A minibinder against a DUF2007 domain-containing protein

The target, a DUF2007 domain-containing protein, has the sequence: MNKHRLLNMSYDLNIKLAYSDIEAHVIFKQFDEGTLGIAFTHFSDYYEKGYGSIHIYDWHELEDAKQSFEAIKEVLAGERLVSDETDSHVSN

The starting design is a 72-residue helical minibinder: QELSAFELLEILKRFADRLSKEELKEIFKEAAEAVKKSDNKKERRDFHYFFETYADDVLSAKEYDEFAKLLQ

This is the structural model for those sequences.
Amino acid sequence: MNKHRLLNMSYDLNIKLAYSDIEAHVIFKQFDEGTLGIAFTHFSDYYEKGYGSIHIYDWHELEDAKQSFEAIKEVLAGERLVSDETDSHVSN
Amino acid sequence: QELSAFELLEILKRFADRLSKEELKEIFKEAAEAVKKSDNKKERRDFHYFFETYADDVLSAKEYDEFAKLLQ
Repeated sequence: MNKHRLLNMSYDLNIKLAYSDIEAHVIFKQFDEGTLGIAFTHFSDYYEKGYGSIHIYDWHELEDAKQSFEAIKEVLAGERLVSDETDSHVSN
Repeated sequence: QELSAFELLEILKRFADRLSKEELKEIFKEAAEAVKKSDNKKERRDFHYFFETYADDVLSAKEYDEFAKLLQ
């Protein structure tokens, strides 16, 4: 997807992080090869590992990146966890 | 004698700016394998925090993603 779009996602997520009570990190990264990424971590004892994470890279398909972006916003709003059971189950 | 994930993290924290990228990658790999076997949530969280903070200085995006998946 477009690098500018990933930058805009990072901007929006960090605004939401600043107003969220959720213990989380939103980190915008540039790797040595020029790839851009967003690393999101939600810290909670609810997770077996003590955290849940979502990553978005500029090489991800736009549709998948948008789903991850919406998921991160919902976690920061306290509406859900990072778990696999996060979207609506259309087949249910 | 095998180093624990906590011991490997201490090495990374103390020597991160004095080790080569190749040396850091090997320590990251060893620590990730140790963390995957660990039942200690504190070790898992501490390693993840360190990974978040320093790994993009050492790993490519592809390598970073591979390690992130390993830690799941």

The site is a set of target strands and their adjoining loops. The strands present H25, I27, K29, F31, T41, Y51, H55 and Y57, while the loops supply D32, E33, K49 and W59. The binder meets this surface mainly through helices 3 and 4. All structures and effects on binding described here are computed, and none has been tested by experiment. Each candidate is compared with its parent sequence, the best design up to that point.

(1) A61S is predicted to be helpful. In helix 4, binder A61 rests against target F31 and T35 and has a backbone hydrogen bond with target E33. Serine keeps these contacts and adds hydrogen bonds to target E33, T35 and W59. Its hydroxyl appears small enough to fit while reaching polar partners that a methyl group cannot use. This candidate becomes the parent sequence.

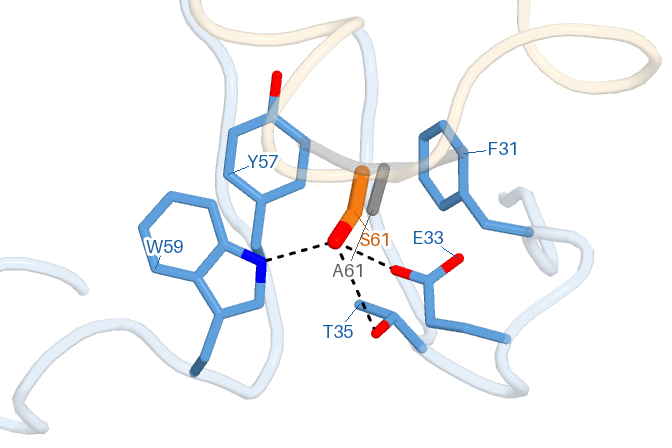
A61S beside target F31, E33, T35, Y57 and W59, with the old side chain in gray, the new one in orange and target residues in blue. Dashes in these pictures mark polar contacts in a single prediction; the text follows the consensus of the predictions, so the two can differ.

(2) D56H is predicted to be harmless but brings no gain. Histidine at this helix 3 position still lies against target K29 and F31, but the salt bridge to K29 gives way to a hydrogen bond between binder and target backbones at target D32. Binder L71 also moves its backbone hydrogen bond from target K49 to Y51. Gains and losses may cancel, and the parent sequence stands.

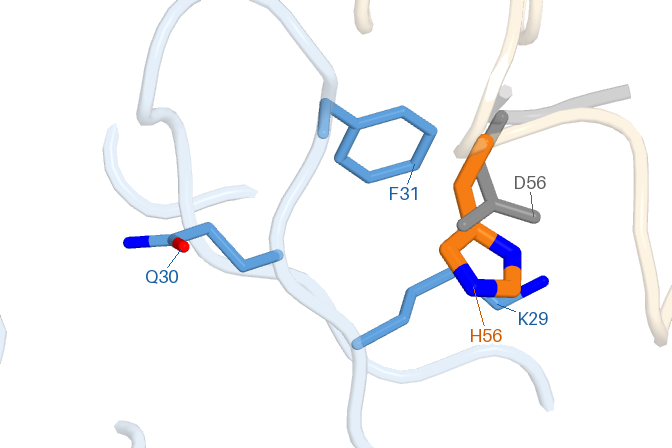
D56H with target K29, Q30 and F31.

(3) T53E + K62Y + D65F is inferior by the score. Binder position 53 loses a marginal contact with target K29, and tyrosine at 62 meets target W59 much as lysine does. Phenylalanine at 65 extends the packing to target H55 but cannot keep the aspartate's hydrogen bond to target Y57, while binder Y64 shifts from Y57 to H55. Disruption around Y57 may outweigh the added aromatic surface, although no single change is isolated. None is kept.

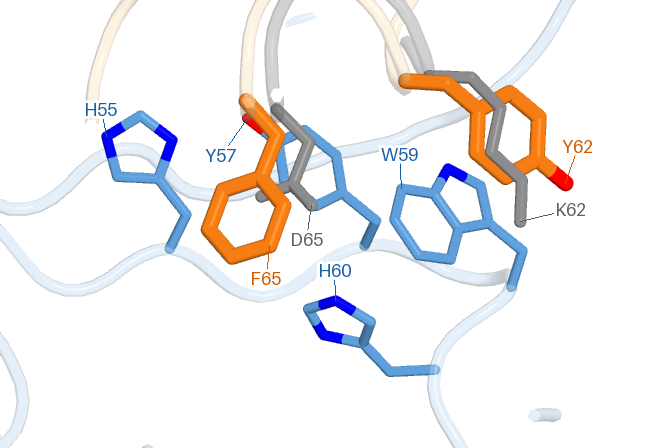
D65F and K62Y with target H55, Y57, W59 and H60.

(4) With R44W + S61L + A68S, the design is predicted to bind more weakly. Binder position 44 remains against target K49, and position 68 still only grazes the target. Leucine at 61 contacts target F31, T35 and Y57 but gives up the hydrogen bonds to E33, T35 and W59. Nearby, binder K62 leaves target W59, and target Y57 loses both its packing with binder Y64 and its hydrogen bond with binder D65. The bulkier leucine plausibly displaces helix 4, though the other changes may contribute. The candidate is dropped.

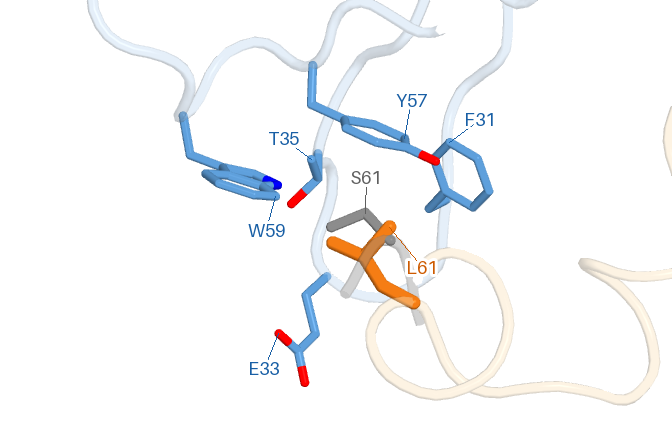
S61L with target F31, E33, T35, Y57 and W59.

(5) K62R is computed to be neutral and is not adopted. Lysine and arginine both lie against target W59, and either long, positively charged side chain seems adequate beside its ring.

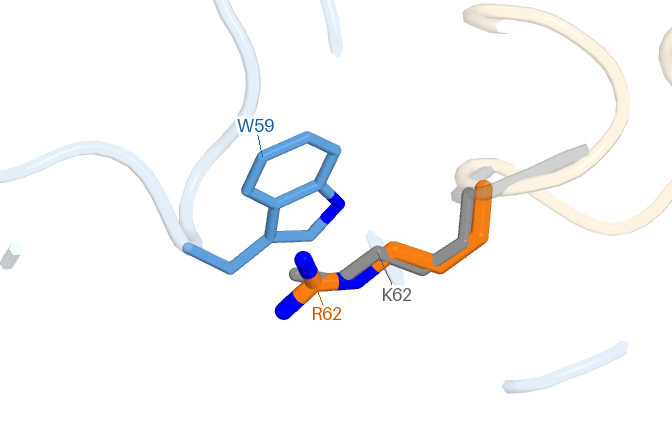
K62R with target W59.

(6) E52Y + D56P + A68G + L70Y is predicted to be very harmful. The binder can no longer be placed reliably on the target, so its new contacts are unknown. In the parent sequence, binder E52 hydrogen-bonds to target H25 and T41, and binder D56 pairs with target K29, whereas positions 68 and 70 have little or no contact. Removing both carboxylates could be costly, and proline and glycine tend to destabilize helices. These causes cannot be separated, and all four changes are discarded.

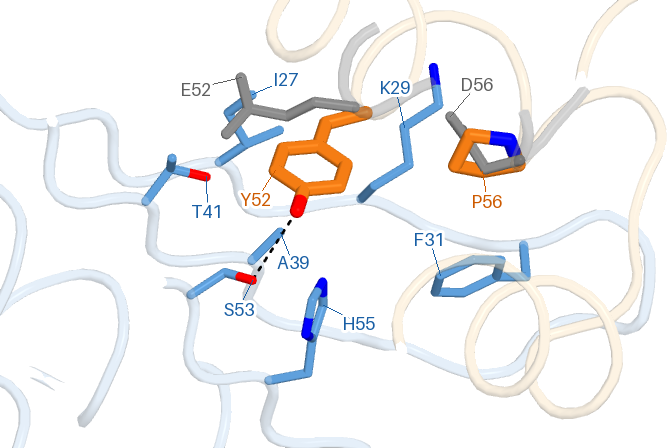
E52Y and D56P with target I27, K29, F31, A39, T41, S53 and H55.

(7) R44Q + H48L + E52T + D65L is far inferior by the score, again without a trustworthy model of the complex. The changes remove side chains that hydrogen-bond across the strands: binder H48 to target T41, binder E52 to target H25 and T41, and binder D65 to target Y57. They also replace the arginine beside target K49. Leucine side chains cannot form hydrogen bonds and threonine has little reach, so a combined loss of polar contacts is a reasonable explanation. The parent sequence is retained.

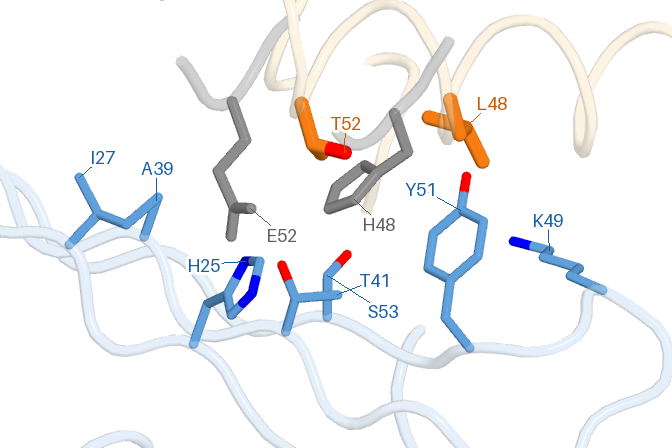
E52T and H48L with target H25, I27, A39, T41, K49, Y51 and S53.

(8) E52D is computed to be unfavorable. Aspartate preserves the charge, the hydrogen bonds to target H25 and T41 and the backbone hydrogen bond with target K29, but it no longer packs against target I27. Binder L71 gains a backbone hydrogen bond with target Y51, without offsetting the loss. Glutamate stays, and the comparison suggests that its extra methylene group provides useful reach from helix 3.

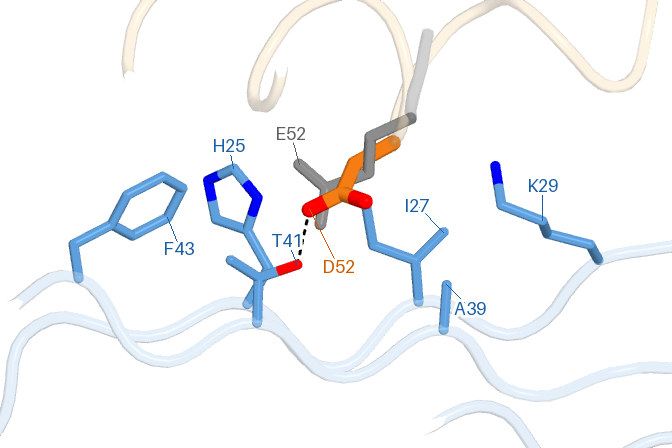
E52D with target H25, I27, K29, A39, T41 and F43.

(9) The Y64R candidate is predicted to bind much more weakly and is set aside. The helix 4 tyrosine lies against target K29, F31 and Y57, whereas arginine yields no dependable binding arrangement. A positive charge is probably ill suited to a largely aromatic patch that already borders a lysine.

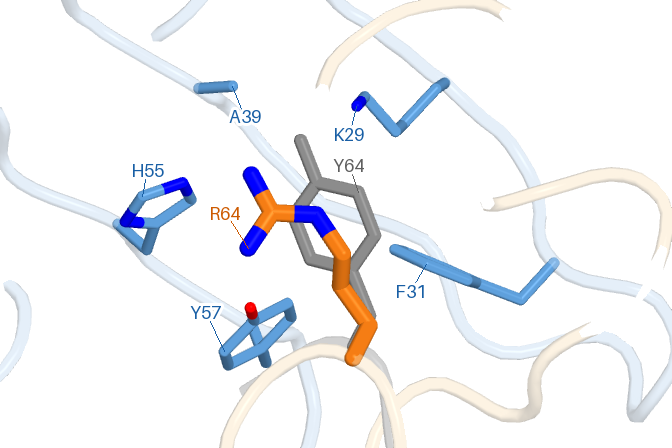
Y64R with target K29, F31, A39, H55 and Y57.

(10) D56H + Y64A + A68I is superior by the score. Binder H56 contacts target K29, Q30 and F31, and its backbone bonds to that of target D32. Alanine at 64 retains only the contact with target F31, while isoleucine at 68 packs against target H55, which alanine scarcely reaches. Binder E52 also switches partners, leaving target H25, I27 and T41 for a salt bridge with K29 and a hydrogen bond and packing with H55. Removing the tyrosine may open room for this glutamate, and removing the aspartate may free K29 to pair with it. Since D56H alone is neutral, the gain seems to need at least one of the other changes. All three enter the parent sequence.

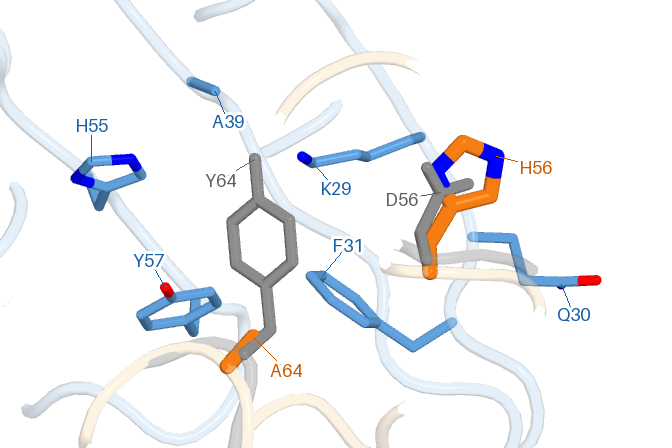
D56H and Y64A with target K29, Q30, F31, A39, H55 and Y57.

(11) D65P is predicted to be harmful. Proline keeps the aspartate's contact with target Y57 but loses target W59, and binder S61 stops packing against both rings. The backbone bond between binder H56 and target D32 disappears, and binder D57 comes close to the like charge of D32. Proline lacks the amide hydrogen used in helical bonding, so it may distort helix 4. Aspartate is retained.

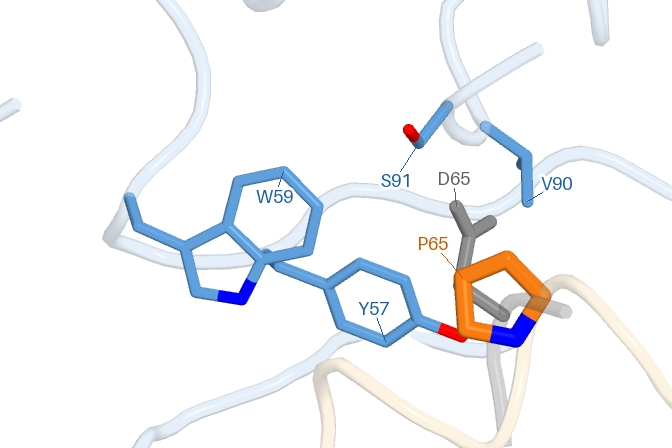
D65P with target Y57, W59, V90 and S91.

(12) With D57K + L59F + K62R + L70F, the design is predicted to bind more tightly. Binder K57 and F59 only brush target D32 and F31, respectively, binder R62 stays against target W59, and binder F70 makes no lasting contact. Binder H56 loses its backbone bond to target D32, and binder S61 its packing against W59. The contacts do not explain the gain, although a positive charge near D32 could help. The four changes are carried forward together.

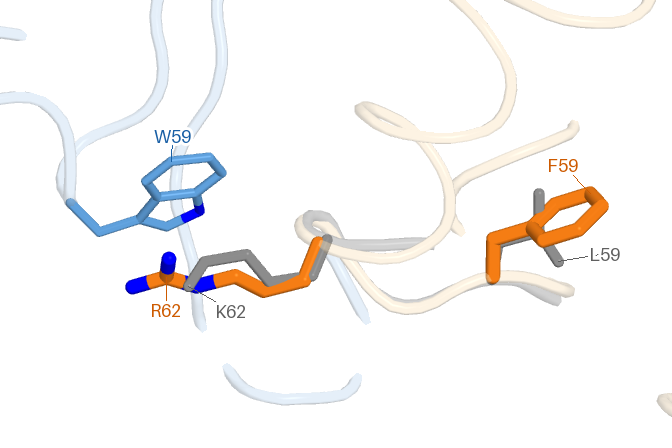
K62R and L59F with target W59.

(13) E33K + D39T + N40S is level with the parent sequence by the score and is not kept. These binder positions, in helix 2 and the following loop, have no sustained contact with the target before or after, which is consistent with the lack of effect.

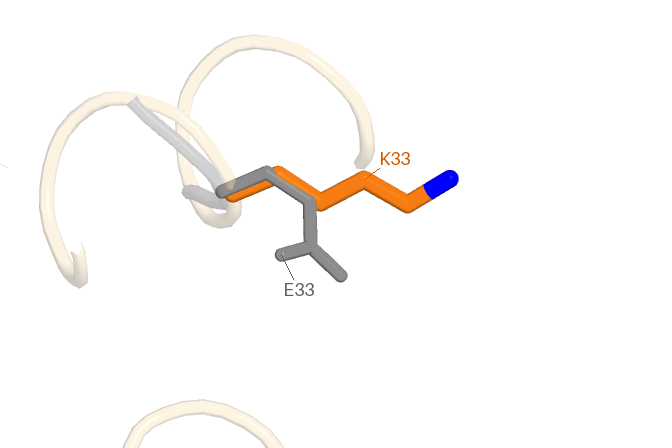
Binder change E33K, with no target residue near enough to be drawn.

(14) R44H is predicted to make no appreciable difference. Histidine, like arginine, lies against target K49. Binder K41 gains contact with K49 and binder H56 recovers its backbone bond to target D32, but binder Y49 leaves target H25 and binder Q72 loses a hydrogen bond to K49. The exchange appears balanced, and the parent sequence is unchanged.

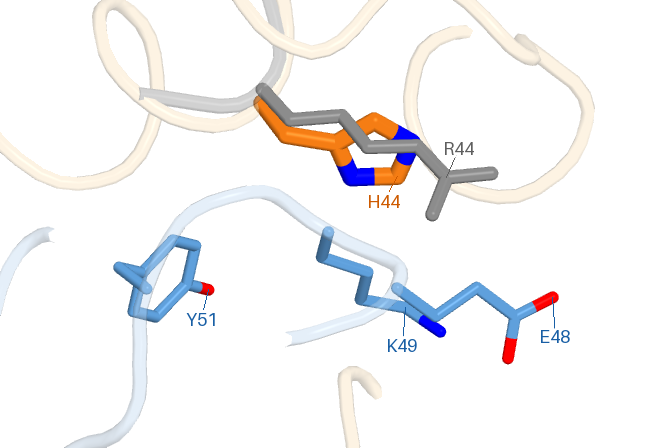
R44H with target E48, K49 and Y51.

(15) R44W is computed to be favorable and is adopted. Tryptophan keeps the contact with target K49, which gains packing from binder K41 and a backbone hydrogen bond with binder L71 while losing its bond to binder Q72. A broad, uncharged indole may suit the lysine better than a like-charged arginine or a smaller histidine does. The result also suggests that R44W is not the liability in candidate 4, although the parent sequences differ.

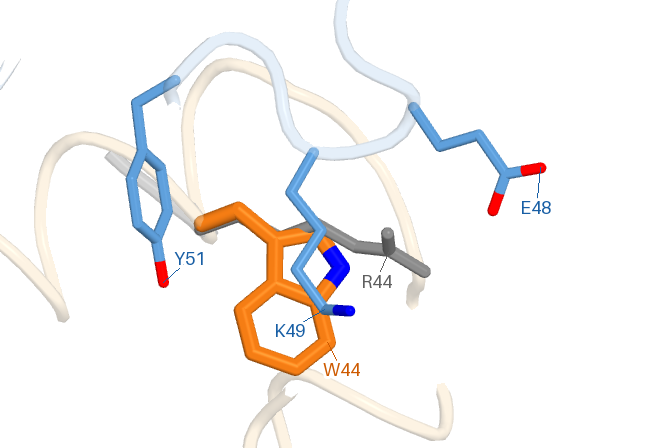
R44W with target E48, K49 and Y51.

(16) E52H is predicted to be strongly harmful and is rejected. Histidine still packs against target A39 and H55 and hydrogen-bonds to target K29, but the salt bridge with K29 and the hydrogen bond to H55 are gone. Binder H56 also loses contact with target Q30. Filling the space therefore seems a poor substitute for supplying a carboxylate.

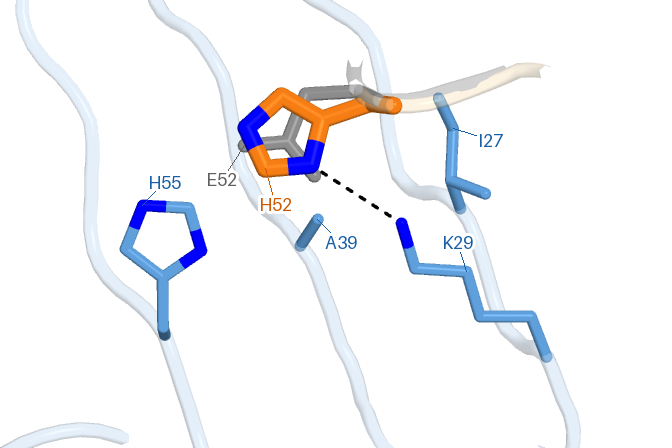
E52H with target I27, K29, A39 and H55.

The best design is candidate 15, which carries R44W + D56H + D57K + L59F + A61S + K62R + Y64A + A68I + L70F. It is far superior to the starting design by the score, and its interface is modeled with confidence.

Its sequence is: QELSAFELLEILKRFADRLSKEELKEIFKEAAEAVKKSDNKKEWRDFHYFFETYAHKVFSSREADEFIKFLQ

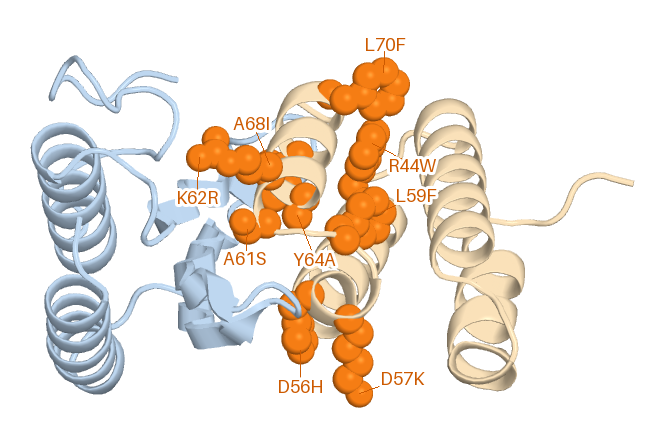
The whole final complex, with the target in pale blue, the binder in pale orange and side chains that differ from the start as orange spheres.

Against this target, the predictions favor a binder whose helices 3 and 4 span the strands and engage the flanking loops. The clearest preferences are a long acidic side chain at binder position 52 for target K29 and H55, a small hydroxyl at 61 for target E33, T35 and W59, and tryptophan at 44 for target K49. Histidine at 56, alanine at 64 and isoleucine at 68 are favored as a group over target K29, F31 and H55. Binder K57, F59, R62 and F70 are likewise supported only as a set. Binder H48, against target T41 and Y51, and binder D65, against target Y57 and W59, remain part of the interface, although H48 is never varied alone.

The predictions disfavor shortening E52 or removing its charge, placing arginine at 64, and putting proline at 65. Leucine at 61 and large hydrophobic side chains at 65 are also suspect, but are seen only in combinations. The changes tried away from the interface, at binder positions 33, 39 and 40, bring no predicted benefit.